# Mutating a nanobody against a Bacillus fibronectin type III domain-containing protein

The target is a fibronectin type III domain-containing protein from Bacillus, possibly a single domain of it: MVHPAHLLPSAPQNLAYTATVDSVTVTWDPVDGATSYNVYRGVDKVFSETVTTPTYTATGLSADTQLTINVTAVNAAGESPMSEIVTRTAAS

The starting binder is a nanobody (VHH) of 113 residues: DVQLQASGGGSVQAGGSLRLSCVASQNISDLLQMGWYRQVPGSQRERVALIIKGGTSYAGSVEGRFTISRDNAKNSIYLQMNNLKPEDSAVYYCRALGYRGYWGQGTQVTVSS

Folding the sequences together gives this model.
């Protein structure tokens, strides 16, 4: 089924995360019509990865360290607004 | 589609305990998230406890009193609820996140003072 290509996707909702001492894993609700999601890291919102499932894991992090993550949904019409979650790795 | 069946609700006096169970129709090791939400009439469902990639997350109001756990062999998650308070009274829902978000039927928890 082809969605109307001129409608942008809704921003991802219900962002949640869990953490270890060196990783964080974020999940969000799937966005209707989205073909993929873009993930941006840090306060500067630097592009990190395009994923096709509604989850993202950042690894190799220092303990007790904050990482801001923004996620967008993507369809043929473009990219949604960002949804932001502030994460923190566990203390050692 | 994933079917979820929650059970274990009931009535209990404040300070008491209950254990909720949720059985999934498919292998829960393939799911991105499982967890428990609760709802009182007239309010949105609120997040209570989640399991994501082996980690857990709790709402502040239940931290230290509730424990979420999973048993992959039984395709089940559990919510151990200790030191229950009247404000914990709600319908509790199991939720799974896989290809889509899936909700179980609710189970009523009623805590009397």
């Amino acid at each position: 089924m082809v969605h109307p290509a001129h409608l942008l996707p809704s921003a991802p909702q219900n962002l949640a995360y869990t953490a270890t001492v060196d990783s964080v894993t974020v999940t969000w609700d799937p966005v209707d019509g989205a073909t993929s999601y873009n993930v941006y890291r840090g306060v500067d919102k630097v592009f990190s990865e395009t994923v096709t499932t509604p989850t993202y894991t950042a690894t190799g992090l220092s303990a007790d360290t904050q990482l801001t993550i923004n996620v967008t949904a993507v369809n043929a019409a473009g990219e949604s607004p960002m949804s932001e979650i502030v994460t923190r790795t566990a203390a050692s | 589609d994933v079917q979820l069946q929650a059970s274990g609700g009931g009535s209990v006096q404040a300070g008491g305990s209950l254990r909720l169970s949720c059985v999934a129709s498919q292998n829960i090791s393939d799911l991105l998230q499982m967890g428990w939400y609760r709802q009182v009439p007239g309010s949105q469902r609120e997040r209570v406890a989640l399991i994501i990639k082996g980690g857990t997350s709790y709402a502040g109001s239940v931290e230290g009193r509730f424990t979420i756990s999973r048993d992959n062999a039984k395709n089940s998650i559990y919510l151990q609820m200790n030191n229950l308070k009247p404000e914990d009274s709600a319908v509790y829902y199991c939720r799974a996140l896989g290809y889509r978000g899936y909700w179980g039927q609710g189970t009523q928890v009623t805590v009397s003072s």

The site on the target spans strand residues Ala16 to Ala19, Thr25, Thr27 and Thr55, bordered by loops that include Asp29, Pro30 and Pro54. It is rich in threonine, whose side chain offers both a methyl group for packing and a hydroxyl for hydrogen bonding.

Numbering is sequential along each chain and follows no antibody scheme. All structures and binding effects here are computed estimates that await experimental confirmation. Each trial mutates the current lead, the best design so far, and is compared with it.

## Trial 1: Lys53 to Tyr

Binder Lys53, in CDR2, packs against target Thr25 and is mutated to tyrosine. Modelled with the target, the variant is seemingly a weaker binder. It has no reliable placement, so its contacts are unknown. A rigid ring may fit less easily here than a flexible chain.

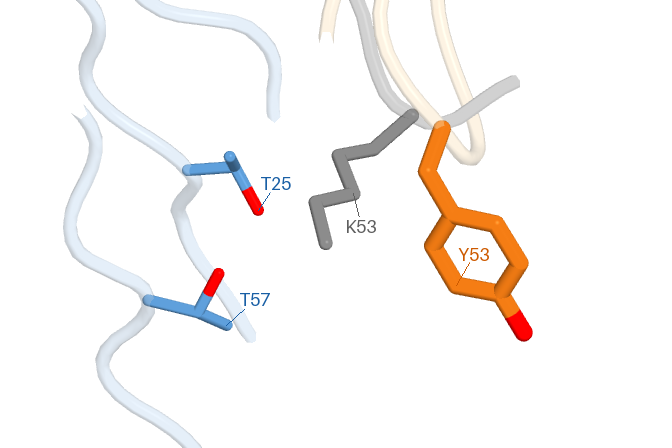
Lys53 to Tyr near target Thr25 and Thr57, with the old side chain gray, the new one orange and target residues blue. Each close-up shows one of several predicted models, with close polar atoms joined by dashes; a bond that most other predictions lack is treated as absent in the text.

## Trial 2: Lys53 to Leu, Arg95 to Tyr and Leu97 to Arg

Binder Lys53 rests on target Thr25. In CDR3, Arg95 forms a salt bridge with target Asp29, and Leu97 packs against target Thr27 and Pro30. With all three replaced, predicted binding is judged worse than the current lead's. The model cannot dock the variant with confidence. Tyrosine cannot keep the salt bridge, but no single mutation can be blamed.

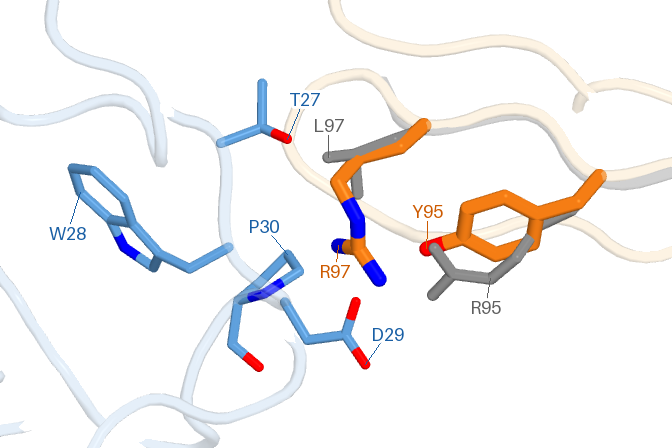
Leu97 to Arg and Arg95 to Tyr, overlaid on the earlier pose, with target Thr27, Trp28, Asp29 and Pro30.

## Trial 3: Leu50 to His

Binder Leu50, in CDR2, only grazes target Ala16. The histidine variant is predicted to bind less strongly than the current lead. Its position on the target is uncertain, which so faint a contact does not explain. Leucine may help support the binder's own surface.

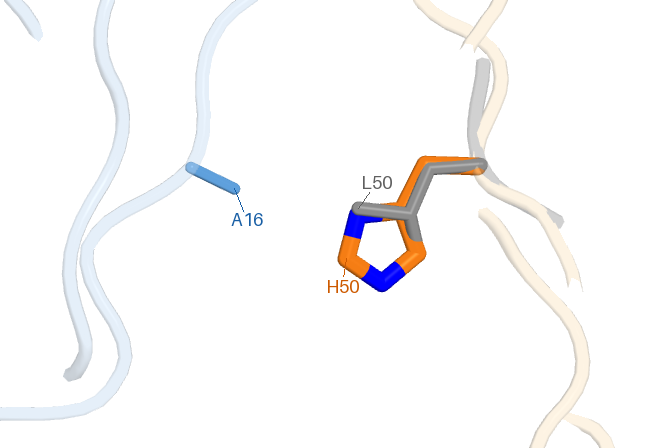
Leu50 to His, overlaid on the earlier pose, with target Ala16.

## Trial 4: Gln33 to Asn and Ile52 to Lys

Binder Gln33, in CDR1, hydrogen bonds to target Thr27. Binder Ile52, in CDR2, packs against target Ala16, Tyr17, Thr18, Thr25 and Thr27, with a backbone hydrogen bond to Thr18. The modelled double variant appears to be a weaker binder. No dependable complex emerges. Asparagine may fall short of its partner, or lysine may bury an unpaired charge.

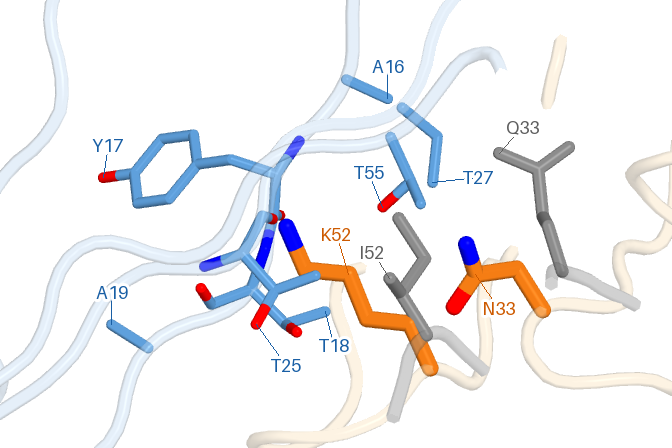
Ile52 to Lys and Gln33 to Asn, overlaid on the earlier pose, with target Ala16 to Ala19, Thr25, Thr27 and Thr55.

## Trial 5: Leu50 to Lys and Lys53 to Arg

Binder Leu50 brushes target Ala16, while Lys53 lies against target Thr25. Set against the current lead, the variant has worse predicted binding. Its binding mode is unresolved. Neither target residue offers a negative charge to these basic side chains, though their separate effects are unknown.

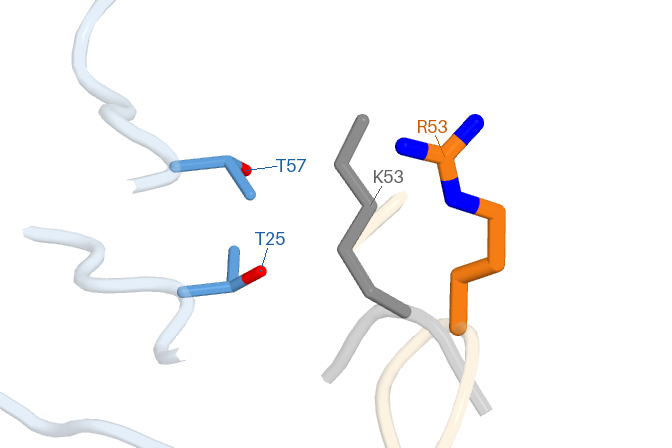
Lys53 to Arg, overlaid on the earlier pose, with target Thr25 and Thr57.

## Trial 6: Leu97 to Lys

Binder Leu97 covers target Thr27 and Pro30. With lysine there, the nanobody is expected to bind less strongly than the current lead. Again the placement is unreliable. Although target Asp29 is nearby, the proline ring probably suits a nonpolar partner, which also fits the result with arginine in trial 2.

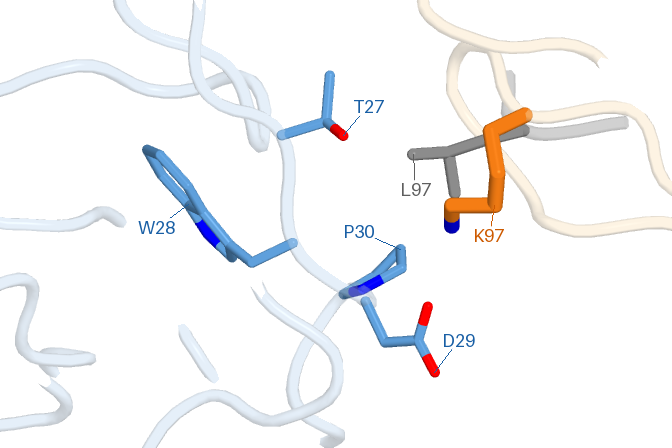
Leu97 to Lys, overlaid on the earlier pose, with target Thr27, Trp28, Asp29 and Pro30.

## Trial 7: Lys53 to Asn

Binder Lys53, which packs against target Thr25, becomes asparagine. In the modelled complex, this is seemingly a stronger binder, and it becomes the current lead. Asn53 keeps the packing and adds a hydrogen bond to Thr25, although binder Leu32 loses its packing against target Thr55. A short amide probably meets the threonine hydroxyl better than the larger or nonpolar residues tried here.

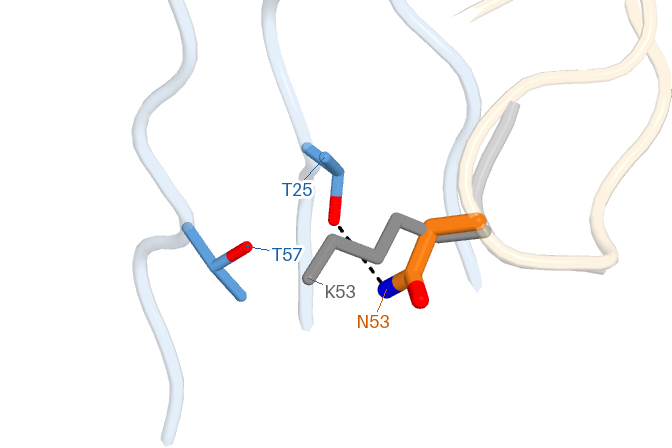
Lys53 to Asn, with target Thr25 and Thr57.

## Trial 8: Ser57 to Asn and Arg100 to Asn

Binder Ser57, in CDR2, lightly touches target Tyr17 and Thr18, and Arg100, in CDR3, skims target Pro30. Predicted binding is judged about equivalent to the current lead's, so the pair is not kept. Asn57 gains a hydrogen bond to the backbone of target Tyr17, while Asn100 remains marginal. The new bond brings no evident net benefit in this combination.

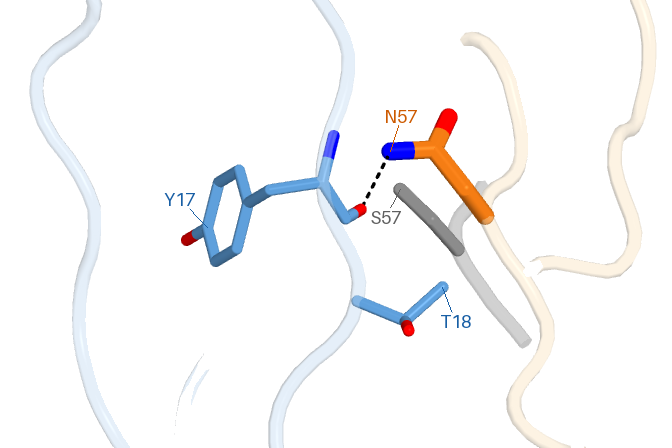
Ser57 to Asn, with target Tyr17 and Thr18.

## Trial 9: Ile52 to Leu

In the current lead, binder Ile52 packs against target Ala16, Tyr17, Thr18 and Thr25 and keeps its backbone bond to Thr18. The leucine variant is predicted to bind far less strongly. It cannot be positioned with any certainty. Leucine matches isoleucine in size and nonpolar character but branches one carbon farther out, so shape appears to matter here.

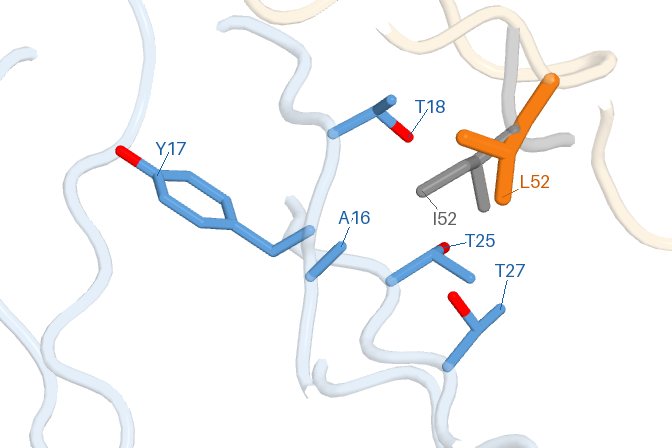
Ile52 to Leu, with target Ala16, Tyr17, Thr18, Thr25 and Thr27.

## Trial 10: Gly55 to Leu

Binder Gly55, in CDR2, makes only slight contact with target Thr18. Modelled with leucine, the nanobody is seemingly no different as a binder, and the current lead stands. Leu55 packs against target Thr18 and Ala19. There is evidently room for it, but the added contact may be too peripheral to count for much.

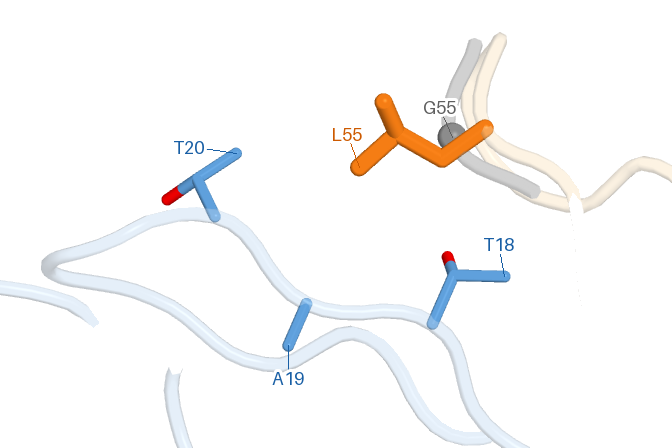
Gly55 to Leu, with target Thr18, Ala19 and Thr20.

## Trial 11: Ile52 to Thr and Ser57 to Leu

Binder Ile52 sits across target Ala16 to Thr18 and Thr25, while Ser57 grazes target Tyr17 and Thr18. Against the current lead, computed binding is far worse. The model finds no trustworthy arrangement. Threonine keeps isoleucine's branching but is smaller and polar, so lost packing is plausible, though Leu57 may contribute.

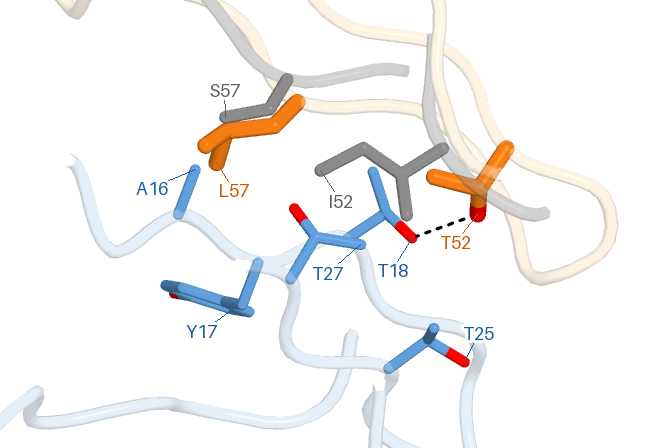
Ile52 to Thr and Ser57 to Leu, with target Ala16, Tyr17, Thr18, Thr25 and Thr27.

## Trial 12: Ser57 to Asn

Binder Ser57, in light contact with target Tyr17 and Thr18, is now mutated alone. The variant is predicted to bind more strongly than the current lead and replaces it. Asn57 hydrogen bonds to the backbone of target Tyr17, and binder Leu32 regains its packing against target Thr55. The amide probably reaches a backbone group that serine cannot. In trial 8, Arg100 to Asn may have masked this benefit, though the contacts do not show how.

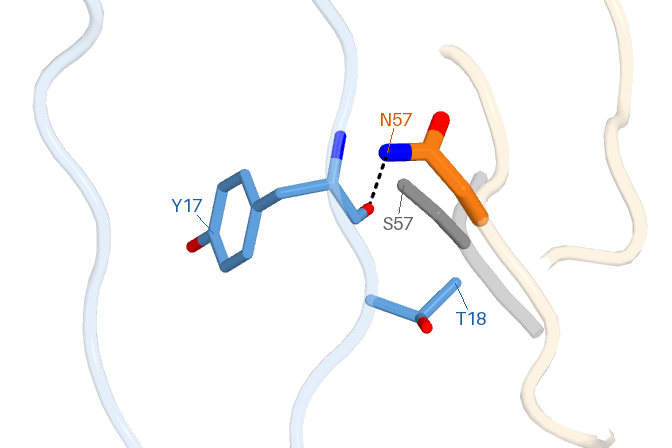
Ser57 to Asn, with target Tyr17 and Thr18.

## Trial 13: Ile52 to Tyr

Binder Ile52, nestled against target Ala16 to Thr18 and Thr25, becomes tyrosine. The modelled variant looks like a far weaker binder. Its docking is uncertain. A spot that rejects even leucine is unlikely to accommodate a large ring, which could also push the backbone away from target Thr18.

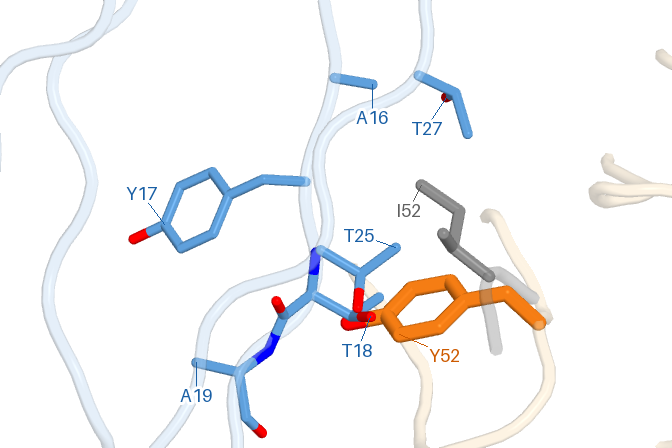
Ile52 to Tyr, overlaid on the earlier pose, with target Ala16 to Ala19, Thr25 and Thr27.

## Trial 14: Gln33 to Ala and Gly98 to Asp

Binder Gln33 hydrogen bonds to target Thr27, and Gly98, in CDR3, brushes target Pro30 and Pro54. The pair's predicted binding is judged worse than the current lead's. Ala33 only grazes Thr27 and Asp98 only grazes Pro54, while binder Leu97 gains packing against Pro54. The missing hydrogen bond is the likeliest cost, although neither mutation is isolated.

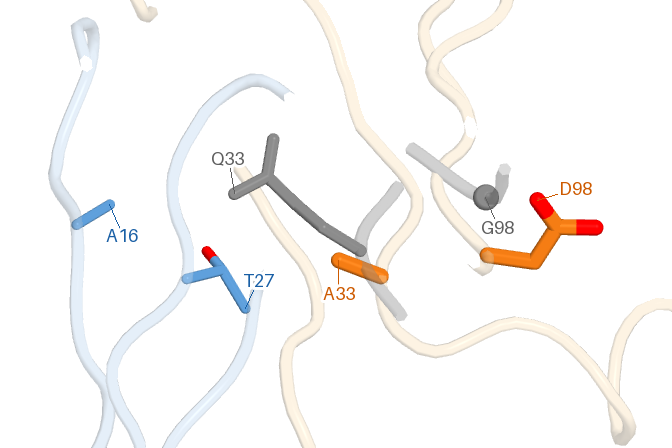
Gln33 to Ala and Gly98 to Asp, with target Ala16 and Thr27.

## Trial 15: Arg95 to Glu

Binder Arg95 pairs with target Asp29, and glutamate reverses its charge. The variant is expected to bind less strongly than the current lead. Glu95 makes no stable contact with the target. Binder Gln33 and Leu97 gain packing against target Thr27 and Pro54 respectively, but this apparently cannot offset a lost salt bridge and possible repulsion.

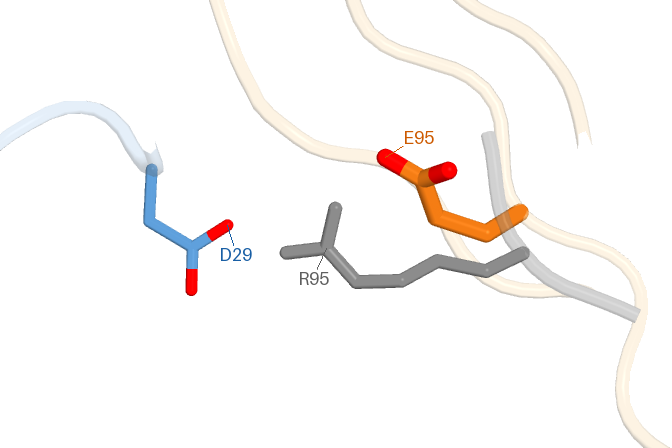
Arg95 to Glu, with target Asp29.

## Trial 16: Gly55 to Leu and Gly101 to Val

Binder Gly55 skims target Thr18, and Gly101, in CDR3, skims target Pro30. Modelled with both mutations, the nanobody is seemingly a far stronger binder and becomes the current lead. Leu55 packs against target Thr18 and Ala19, Val101 packs against target Asp29, and binder Arg47 gains a hydrogen bond to the backbone of target Leu15.

Leu55 alone made little difference in trial 10, which points toward Val101 or the combination. However, that earlier design lacked Asn57, and Val101 is never tested alone. Replacing glycines may both fill gaps and stiffen the loops.

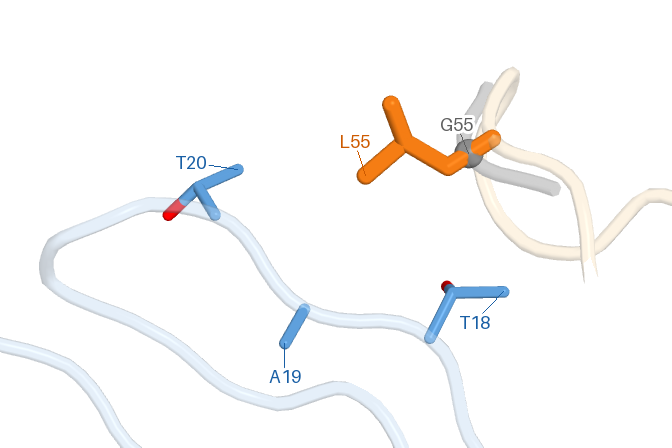
Gly55 to Leu, with target Thr18, Ala19 and Thr20.

## Trial 17: Leu32 to Lys, Leu50 to Gly and Ile52 to Val

Binder Leu32, in CDR1, packs against target Pro54 and Thr55. Leu50 grazes target Ala16, and Ile52 lies on target Ala16 to Thr18 and Thr25. Predicted binding is judged far worse than the current lead's. No convincing complex is obtained. Together the mutations remove nonpolar bulk and put a charge beside a proline, but their shares cannot be separated.

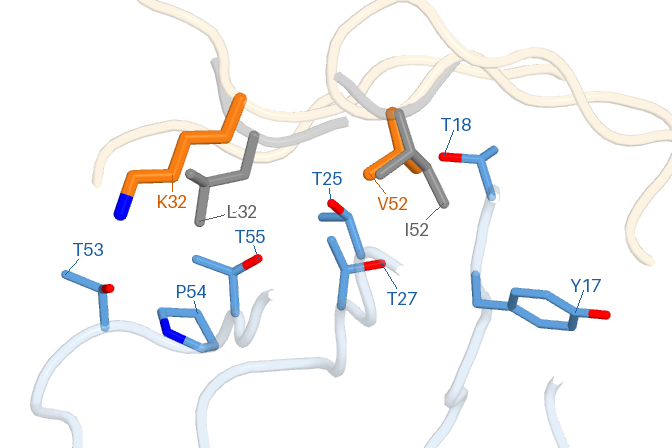
Ile52 to Val and Leu32 to Lys, overlaid on the earlier pose, with target Tyr17, Thr18, Thr25, Thr27 and Thr53 to Thr55.

## Trial 18: Gly98 to Asp, Tyr99 to Asn and Arg100 to Asn

These three binder residues in CDR3 each make only faint contact with target Pro30. The variant is predicted to bind more strongly than the current lead, and all three mutations are kept. The new residues still only brush Pro30, with Asp98 also near target Pro54 and Asn99 near target Thr52 to Pro54. Binder Val101 gains packing against Pro30, while Arg47 loses its bond to target Leu15. These contacts do not clearly explain the gain, though the loop may sit more favorably.

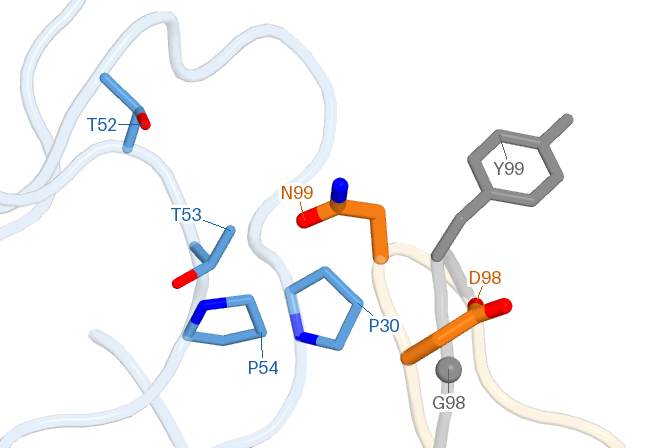
Tyr99 to Asn and Gly98 to Asp, with target Pro30, Thr52, Thr53 and Pro54.

## The final design

The best design overall comes from trial 18: DVQLQASGGGSVQAGGSLRLSCVASQNISDLLQMGWYRQVPGSQRERVALIINGLTNYAGSVEGRFTISRDNAKNSIYLQMNNLKPEDSAVYYCRALDNNVYWGQGTQVTVSS

It carries Asn53, Leu55 and Asn57 in CDR2, and Asp98, Asn99, Asn100 and Val101 in CDR3. Its predicted binding is far better than the starting nanobody's, and its interface is modelled with confidence.

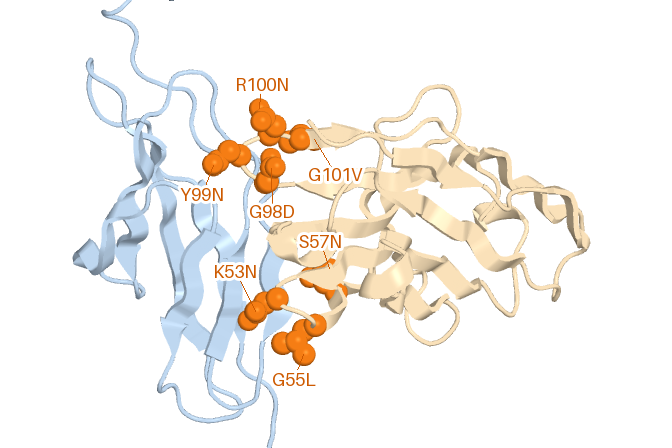
The whole final complex, with the target pale blue, the binder pale orange and side chains that differ from the start as orange spheres.

## What this target wants from a binder

The predictions favor isoleucine at binder position 52, packed across target Ala16 to Thr18, Thr25 and Thr27. Every variant that replaces it fares worse, even with leucine as the only change. Around it they favor neutral amides: Asn53 for target Thr25, Asn57 for the backbone of target Tyr17 and, on less direct evidence, Gln33 for target Thr27.

At the target's loops, the predictions favor a positive charge at binder position 95 opposite Asp29, with nonpolar packing from Leu97 on Pro30 and Leu32 on Pro54 and Thr55. Binder Val101, against target Asp29 and Pro30, and Leu55, against target Thr18, are supported as a pair. The polar residues at binder positions 98 to 100 are supported only as a group.

The computed results argue against tyrosine at binder position 53, lysine at 97, glutamate at 95 and replacing Leu50, despite its slight contact. An added contact does not by itself ensure better predicted binding, so each combination needs its own assessment.